The target is the Lsr2 protein of Williamsia muralis.

Target sequence: MAKKTVVEFIDDLDGKPIEIDDLNTIEWSWRGVDYVLDTSTPNLEKIEEGKVPFTTVLSKSTRVSGRRRSASGARRATGASGDAGERAAIRAWARDQGYDVGDRGRISSEIVAAYYGQSGAR

Starting nanobody binder, numbered sequentially along the chain: QVQLVESGGGLVQAGGSLKVSCAASGRSLINYLLAWFRQAPGKEREFVSGIEVIGLTDYADSVKGRFTISRDNTKNTVSLQMDSLKPEDTAVYYCAAMLIFRGGLRNLGSYDYWGQGTQVTVSS

Modelled complex:
């Protein structure tokens, strides 16, 4: 019996399948947090053209492991950085809005995007 | 393609104020980080101020408290209000833009689009 493995790439922006030649895997960072977005070339062009709001781009991106926390030097001092204070504010806000968020660890990109979307709307 | 055009440069006395503006054409800048850089004669281009997509701002220490960056996505513009100007602020001021995926505000090499520059001269 012949065995065939099928790998399907799903567009993070619209949930549709992406042809491999059309796939863009974008690794990016924002405010000290690393993200990945998998999307098609046409959808990337929409982002570049301003047709997709930043808050949508952020909410559809997947957070990945902390950027250089592999530097292991992460100590209490890193908790005093603006990033740590920002995360605490995001958690407090998210909890008030009814999101299920813990005291520590990752904050989902969806929650982060909701936080900035509410405060940055113009 | 994005084209950036600066305006508002000129000659001003020390202690005075000036506003430089940058208008973009070709694309909306809504998903771009925007910045002002400057270059004085004989010096390297240096970061002045930057603004993220959702309005968070950064300033070089030498201009903090005196300069204010703002963006207007409706007009597709970024502006720099410069108060309490000093002769050492004399430079060509460049507007720059990069897509949100490219990197941090201060990193000159991450900016894909640049204006032609506008001269700001502060007399003593």
């Amino acid at each position: 019996m012949a065995k065939k493995t099928v790998v399907e790439f799903i567009d993070d922006l619209d949930g549709k399948p992406i042809e491999i030649d059309d796939l863009n895997t974008i690794e990016w960072s924002w405010r000290g947090v690393d993200y990945v977005l998998d999307t098609s070339t046409p959808n990337l062009e929409k982002i570049e053209e301003g047709k997709v709001p930043f808050t949508t781009v952020l909410s559809k991106s997947t957070r990945v492991s902390g950027r250089r926390r592999s530097a292991s030097g992460a100590r209490r001092a890193t908790g005093a950085s603006g990033d740590a204070g920002e995360r605490a504010a995001i958690r407090a806000w998210a909890r008030d809005q009814g999101y299920d968020v813990g005291d520590r660890g990752r904050i989902s990109s969806e929650i982060v995007a909701a936080y900035y979307g509410q405060s940055g709307a113009r | 393609q994005v084209q950036l055009v600066e305006s508002g440069g000129g000659l001003v006395q020390a202690g005075g104020s000036l506003k430089v503006s940058c208008a973009a054409s070709g694309r909306s800048l809504i998903n771009y980080l925007l910045a002002w850089f400057r270059q004085a004669p004989g010096k390297e281009r240096e970061f002045v101020s930057g603004i993220e997509v959702i309005g968070l701002t950064d300033y070089a220490d030498s201009v903090k408290g005196r300069f204010t960056i703002s963006r207007d996505n409706t007009k597709n513009t970024v502006s720099l209000q410069m108060d309490s100007l000093k002769p050492e602020d004399t430079a060509v001021y460049y507007c720059a833009a990069m897509l949100i995926f490219r990197g941090g505000l201060r990193n000159l090499g991450s900016y894909d689009y640049w204006g032609q520059g506008t001269q700001v001269t502060v007399s003593s």

All structures and changes in binding described here are computational predictions, not measurements.

## Step 1: Positions 31 and 99

The binder's Asn31, in CDR1, hydrogen-bonds to the target backbone at Ile47, Val52 and Phe54, while its Leu99, in CDR3, rests against the target's Glu48. Consider Asn31Arg with Leu99Met, a pair predicted to worsen binding greatly. The model cannot place the variant reliably. Arginine probably overshoots the backbone groups that asparagine reaches, though the two mutations cannot be judged separately. The starting design remains the baseline.

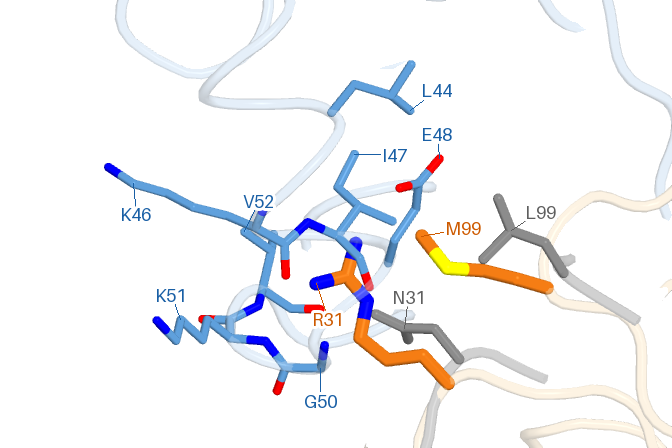
Asn31Arg and Leu99Met are overlaid on the earlier pose near the target's Ile47, Glu48 and Val52, with old side chains gray, new ones orange and target residues blue. These views use one predicted model apiece and draw its polar contacts as dashes; the discussion ignores those that don't recur across predictions.

## Step 2: Position 52

Glu52Pro replaces a CDR2 residue that hydrogen-bonds to the target's Trp30. The model suggests that this leaves affinity far lower than before, and no dependable complex emerges. Proline cannot make that bond and may also distort the loop.

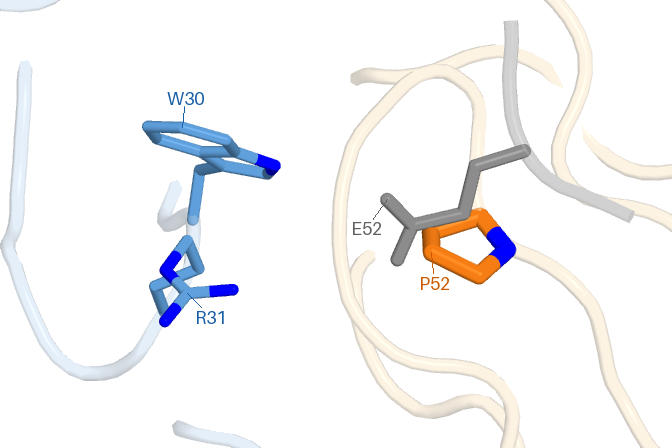
Glu52Pro is shown with the target's Trp30 and Arg31.

## Step 3: Positions 31 and 101

Asn31Phe removes the backbone-binding amide, and Phe101Val shortens a CDR3 side chain that lies among the target's Ile26, Trp28, Leu44, Ile47 and Val57. What the pair does, in the prediction, is reduce binding sharply. The binder's placement becomes uncertain, plausibly because both a polar anchor and a hydrophobic one are disturbed.

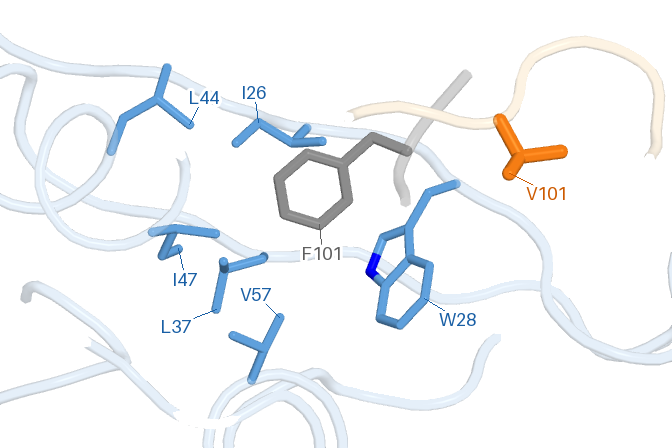
Phe101Val is overlaid on the earlier pose among the target's Ile26, Trp28, Leu44, Ile47 and Val57.

## Step 4: Positions 99 and 101

Leu99Tyr enlarges the residue beside the target's Glu48, and Phe101Ser removes the ring from the hydrophobic pocket. Relative to the baseline, the pair is predicted to strongly disfavor complex formation. Again no trustworthy structure results. Small, polar serine would leave the pocket unfilled, although the tyrosine may contribute.

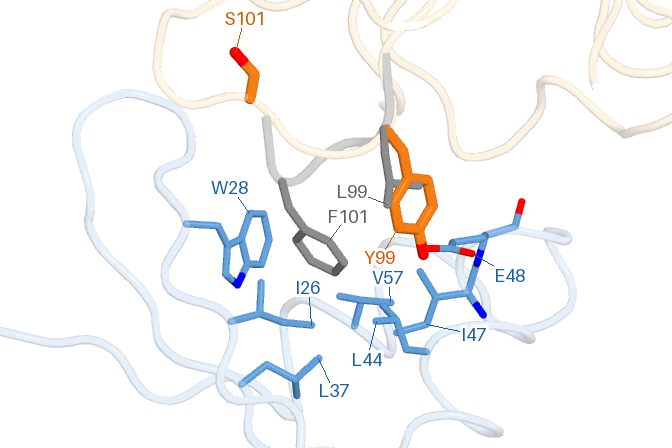
Phe101Ser and Leu99Tyr are overlaid on the earlier pose near the target's Trp28, Ile47 and Glu48.

## Step 5: Position 54

Ile54Leu alters a CDR2 residue touching the target's Trp30, Phe54 and Tyr116. Predicted binding after this mutation is stronger. Leucine keeps Trp30 and Phe54 but gives up Tyr116, and the binder's Glu52 now packs against Trp30. Moving the branch point away from the backbone may let the loop settle better against the two rings. This variant becomes the baseline.

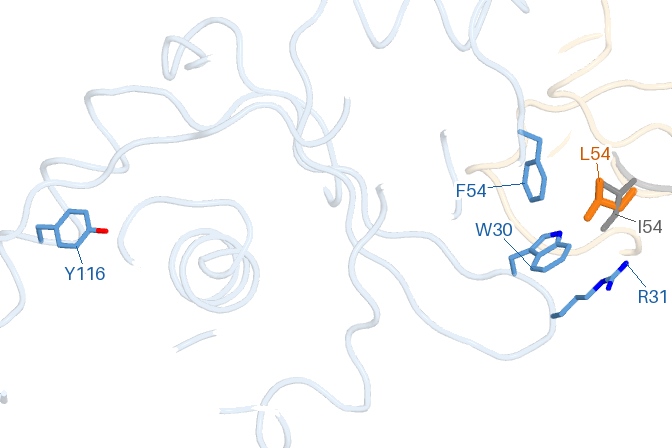
Ile54Leu is shown with the target's Trp30, Phe54 and Tyr116.

## Step 6: Position 101

The binder's Phe101 fills the pocket between the target's strand residues Ile26 and Trp28 and helical residues Leu44, Ile47 and Val57. Consider Phe101Leu, which is expected to worsen binding. Leucine only grazes Trp28, the binder shifts, and its Ile100 loses the target's Val57. Hydrophobicity alone is apparently insufficient without the ring's size and shape.

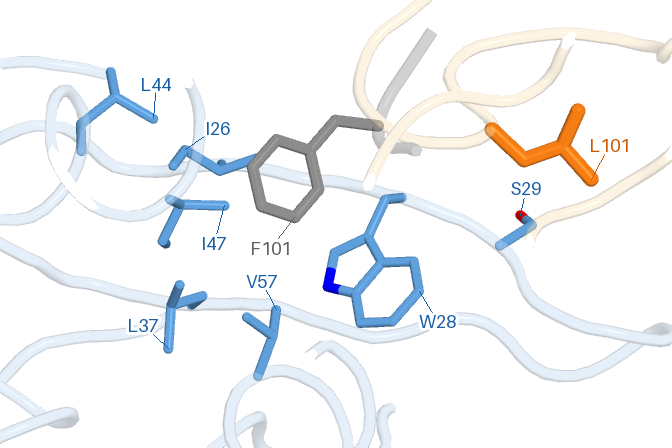
Phe101Leu is shown with the target's Ile26, Trp28, Leu44, Ile47 and Val57.

## Step 7: Position 101

Phe101Tyr adds a hydroxyl to the ring in that same pocket. The model suggests that this leaves affinity much lower than before. Tyrosine retains the target's Ile26, Trp28 and Leu44 and hydrogen-bonds to Glu48, but loses Ile47 and Val57. The binder moves, and its Leu56 leaves the target's Arg31. The new bond seemingly cannot repay the disturbed packing.

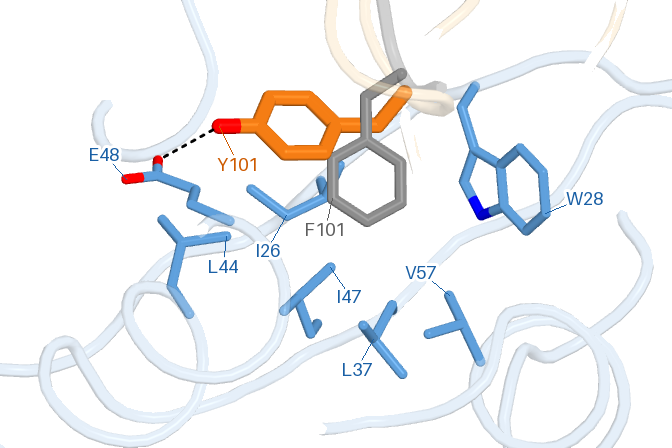
Phe101Tyr is shown with the target's Ile26, Trp28, Leu44 and Glu48.

## Step 8: Position 101

Phe101Met exchanges the pocket-filling ring for a flexible nonpolar chain. What this does, according to the model, is reduce binding. Methionine reaches the target's Ile26, Trp28 and Ile47 but misses Leu44 and Val57, and the binder's Ile100 also loses Val57. A slender chain probably cannot span the pocket as a flat ring does.

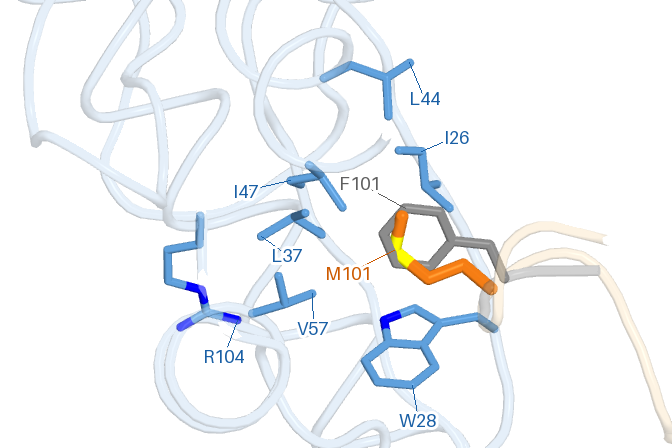
Phe101Met is shown with the target's Ile26, Trp28, Leu44, Ile47 and Val57.

## Step 9: Position 31

Asn31Tyr replaces the amide that bonds to the target backbone and, in this baseline, also leans on the target's Ile47. The mutation is predicted to strongly disfavor complex formation, and the model finds no convincing arrangement. Here position 31 changes alone. As with arginine and phenylalanine, the likely problem is a bulky residue where a compact hydrogen-bond donor and acceptor fits.

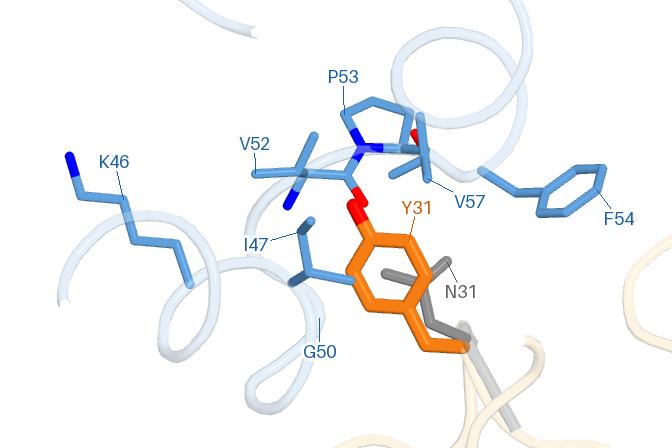
Asn31Tyr is overlaid on the earlier pose near the target's Ile47, Val52 and Phe54.

## Step 10: Position 56

Leu56Glu puts a charge on a CDR2 residue that lies against the target's Arg31. Predicted binding afterward is about the same. Glutamate forms a salt bridge with that arginine, but the cost of stripping water from the charges may cancel the benefit. The baseline keeps Leu56.

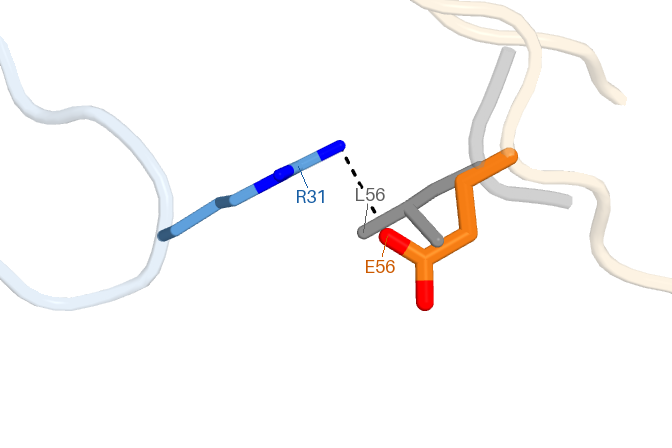
Leu56Glu is shown with the target's Arg31.

## Step 11: Positions 52 and 100

The binder's Glu52 now contacts the target's Trp30 and forms a salt bridge with Arg31, while its Ile100 touches the target's Phe54 and Val57. Consider Glu52Asp with Ile100Val, a pair predicted to improve binding. Aspartate preserves both interactions. Valine keeps Phe54 and trades Val57 for Trp28 and Trp30. Shorter side chains may let the loops sit closer to this aromatic surface, but neither mutation can be credited alone. Both join Leu54 in the new baseline.

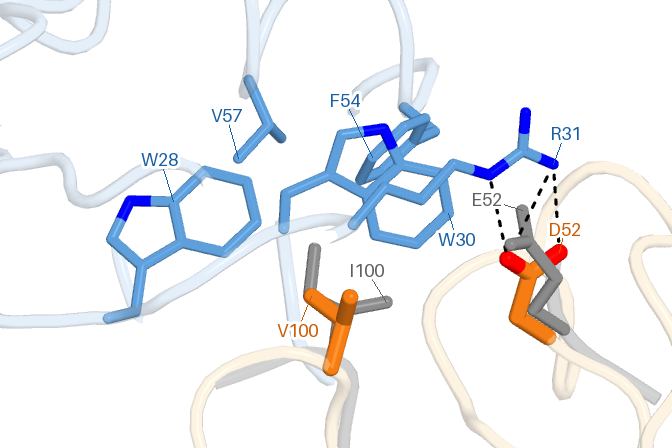
Glu52Asp and Ile100Val are shown with the target's Trp28, Trp30, Arg31 and Phe54.

## Step 12: Position 101

Phe101Ile puts a β-branched residue in place of the ring, which still spans the pocket. The model suggests that this leaves affinity lower than before. Isoleucine retains only the target's Ile26 and Trp28. The binder's Asn31 loses its Ile47 packing and its bond to the Phe54 backbone, and Val100 loses Trp28. New contacts, including a salt bridge from the binder's Arg27 to the target's Glu48, apparently do not make up for an underfilled pocket.

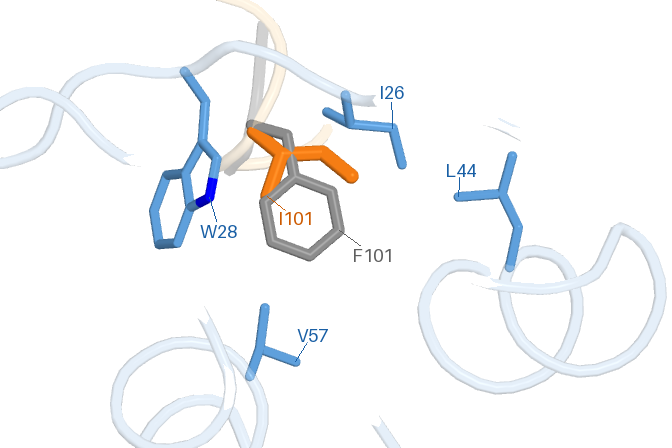
Phe101Ile is shown with the target's Ile26, Trp28, Leu44 and Val57, with the old binder overlaid on the new pose.

## Step 13: Position 101

Phe101Tyr returns, replacing the pocket ring in the updated baseline. What it does, in the model, is reduce binding severely. Tyrosine now touches the target's Trp28, Ile47, Phe54 and Val57 but not Ile26 or Leu44. The binder's Ile30, Asn31 and Tyr32 lose their packing against the target's Gly50, Ile47 and Glu48, respectively. The two tyrosine models differ, yet both suggest that the pocket cannot take a hydroxyl without disrupting contacts elsewhere.

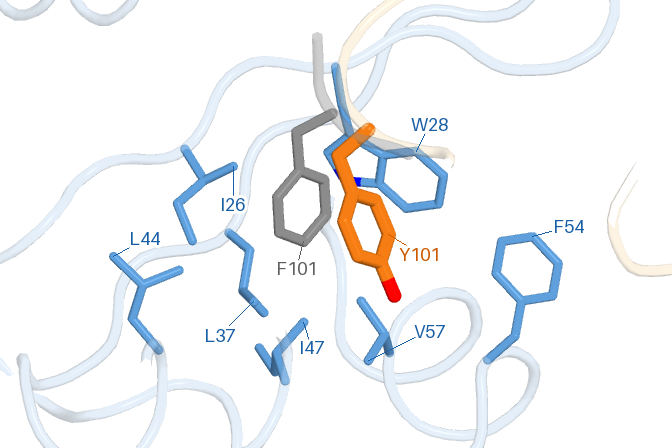
Phe101Tyr is shown with the target's Trp28, Ile47, Phe54 and Val57.

## Step 14: Positions 52 and 53

Asp52Ser removes the carboxylate that lies by the target's Trp30 and pairs with Arg31, and Val53Ile enlarges a residue touching the target's Trp30 and Phe54. Relative to the baseline, the pair seems to disfavor complex formation heavily in the model. No reliable binding geometry is found. The lost charge, crowding at position 53, or both could be responsible.

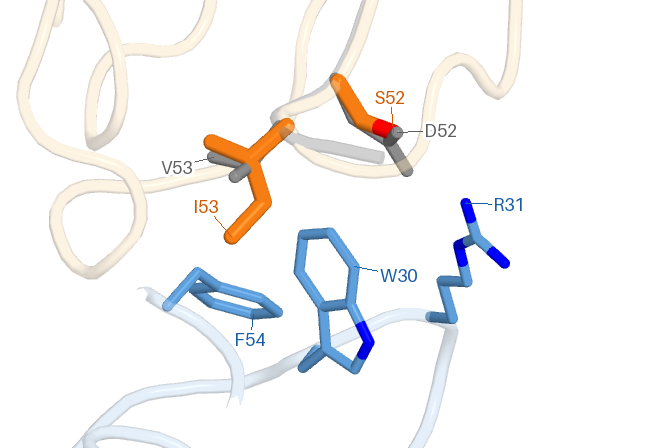
Asp52Ser and Val53Ile are overlaid on the earlier pose near the target's Trp30, Arg31 and Phe54.

## Step 15: Position 52

Asp52Tyr alone replaces the same acidic neighbor of the target's Trp30 and Arg31. Computed binding after this mutation is much weaker. Tyrosine makes no consistent contact, the binder's Val53 loses Trp30, and its Tyr32 no longer packs against the target's Glu48. Together with the proline and serine variants, this points to a preference for an acid here.

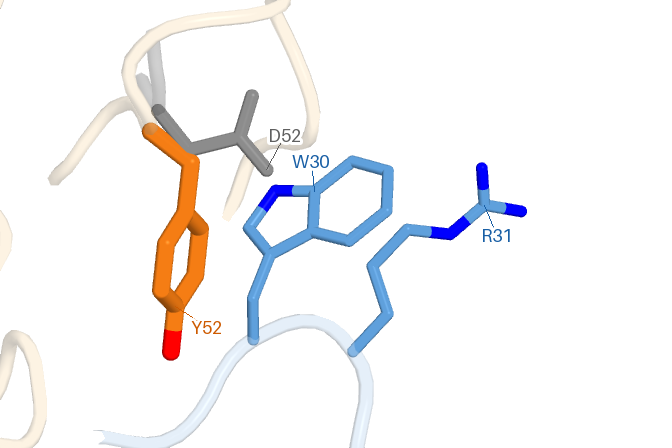
Asp52Tyr is shown with the target's Trp30 and Arg31.

## Step 16: Positions 101 and 108

Consider Phe101Leu, in the hydrophobic pocket, with Leu108Pro, at a CDR3 position that has no lasting target contact. The pair is predicted to worsen binding. Leucine reaches the target's Ile26, Trp28 and Ile47 but not Leu44 or Val57, and proline stays off the interface. The binder's Val100 loses Trp28, while its Arg27 gains a salt bridge to the target's Glu48. Step 6 suggests that the leucine could account for the decline by itself.

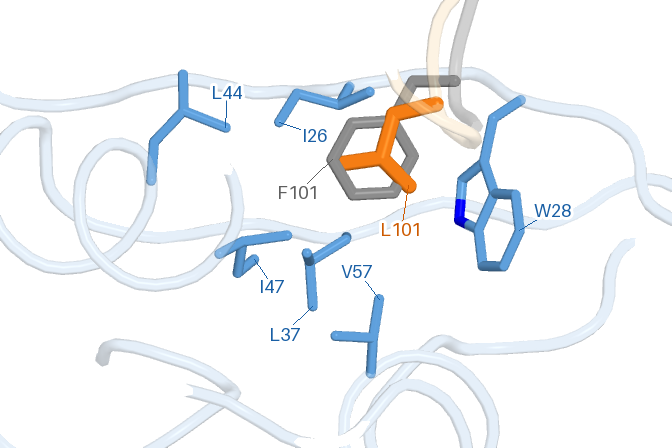
Phe101Leu is shown with the target's Ile26, Trp28, Leu44, Ile47 and Val57.

## Step 17: Positions 54 and 100

Leu54Gly deletes a side chain touching the target's Trp30 and Phe54, and Val100Gln puts a polar group against those rings and Trp28. The model suggests that the pair leaves affinity far lower than before. Glycine merely brushes Trp30 and Arg31, glutamine loses Trp28, and the binder's Asn31 and Tyr32 lose part of their hold. The binder's Arg27 and Arg102 gain salt bridges to the target's Glu48, but these seem a poor exchange for nonpolar packing.

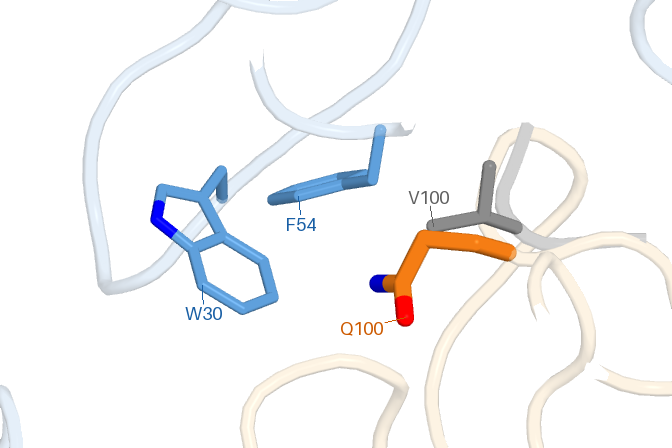
Val100Gln is shown with the target's Trp30 and Phe54, with the old binder overlaid on the new pose.

## Step 18: Positions 28 and 101

Ser28Tyr enlarges a CDR1 residue that skims the target's Glu48, Glu49 and Gly50, and Phe101Tyr again modifies the pocket ring. What the pair is expected to do is reduce binding drastically. The model cannot settle on a complex. Phe101Tyr alone already carries a large predicted penalty, so the effect of Ser28Tyr remains unknown.

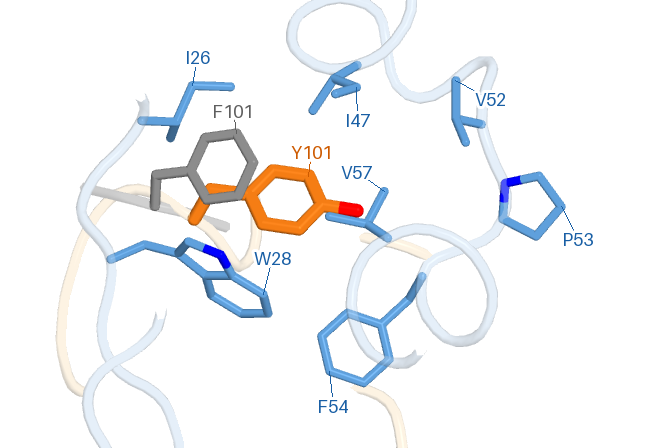
Phe101Tyr is shown with the target's Ile26, Trp28, Ile47, Phe54 and Val57.

## The resulting design

The best design is the baseline from step 11, carrying Glu52Asp, Ile54Leu and Ile100Val. Its interface is modelled with confidence, and it is predicted to bind better than the starting nanobody.

Final sequence: QVQLVESGGGLVQAGGSLKVSCAASGRSLINYLLAWFRQAPGKEREFVSGIDVLGLTDYADSVKGRFTISRDNTKNTVSLQMDSLKPEDTAVYYCAAMLVFRGGLRNLGSYDYWGQGTQVTVSS

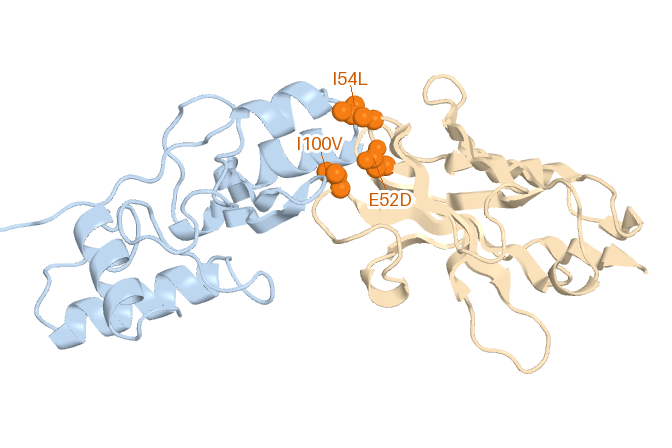
The whole final complex is shown with the target pale blue, the binder pale orange and the side chains that differ from the start as orange spheres.

The predictions favor two anchors on the binder. Phe101 fills the target's pocket of Ile26, Trp28, Leu44, Ile47 and Val57, where aliphatic replacements fall short and tyrosine fares worse still. Asn31 bonds to the target backbone at Ile47, Val52 and Phe54, and every variant with a bulky residue there fares poorly.

Around these anchors, the model favors modest nonpolar side chains, Val53, Leu54 and Val100, against the target's aromatic patch of Trp28, Trp30 and Phe54. It also favors an acid at binder position 52 beside the target's Arg31, while position 56 accepts either leucine or glutamate. The changes to avoid are those that empty the pocket, crowd the backbone-binding site, remove that acid, or give up hydrophobic packing for extra polar contacts with the target's Glu48.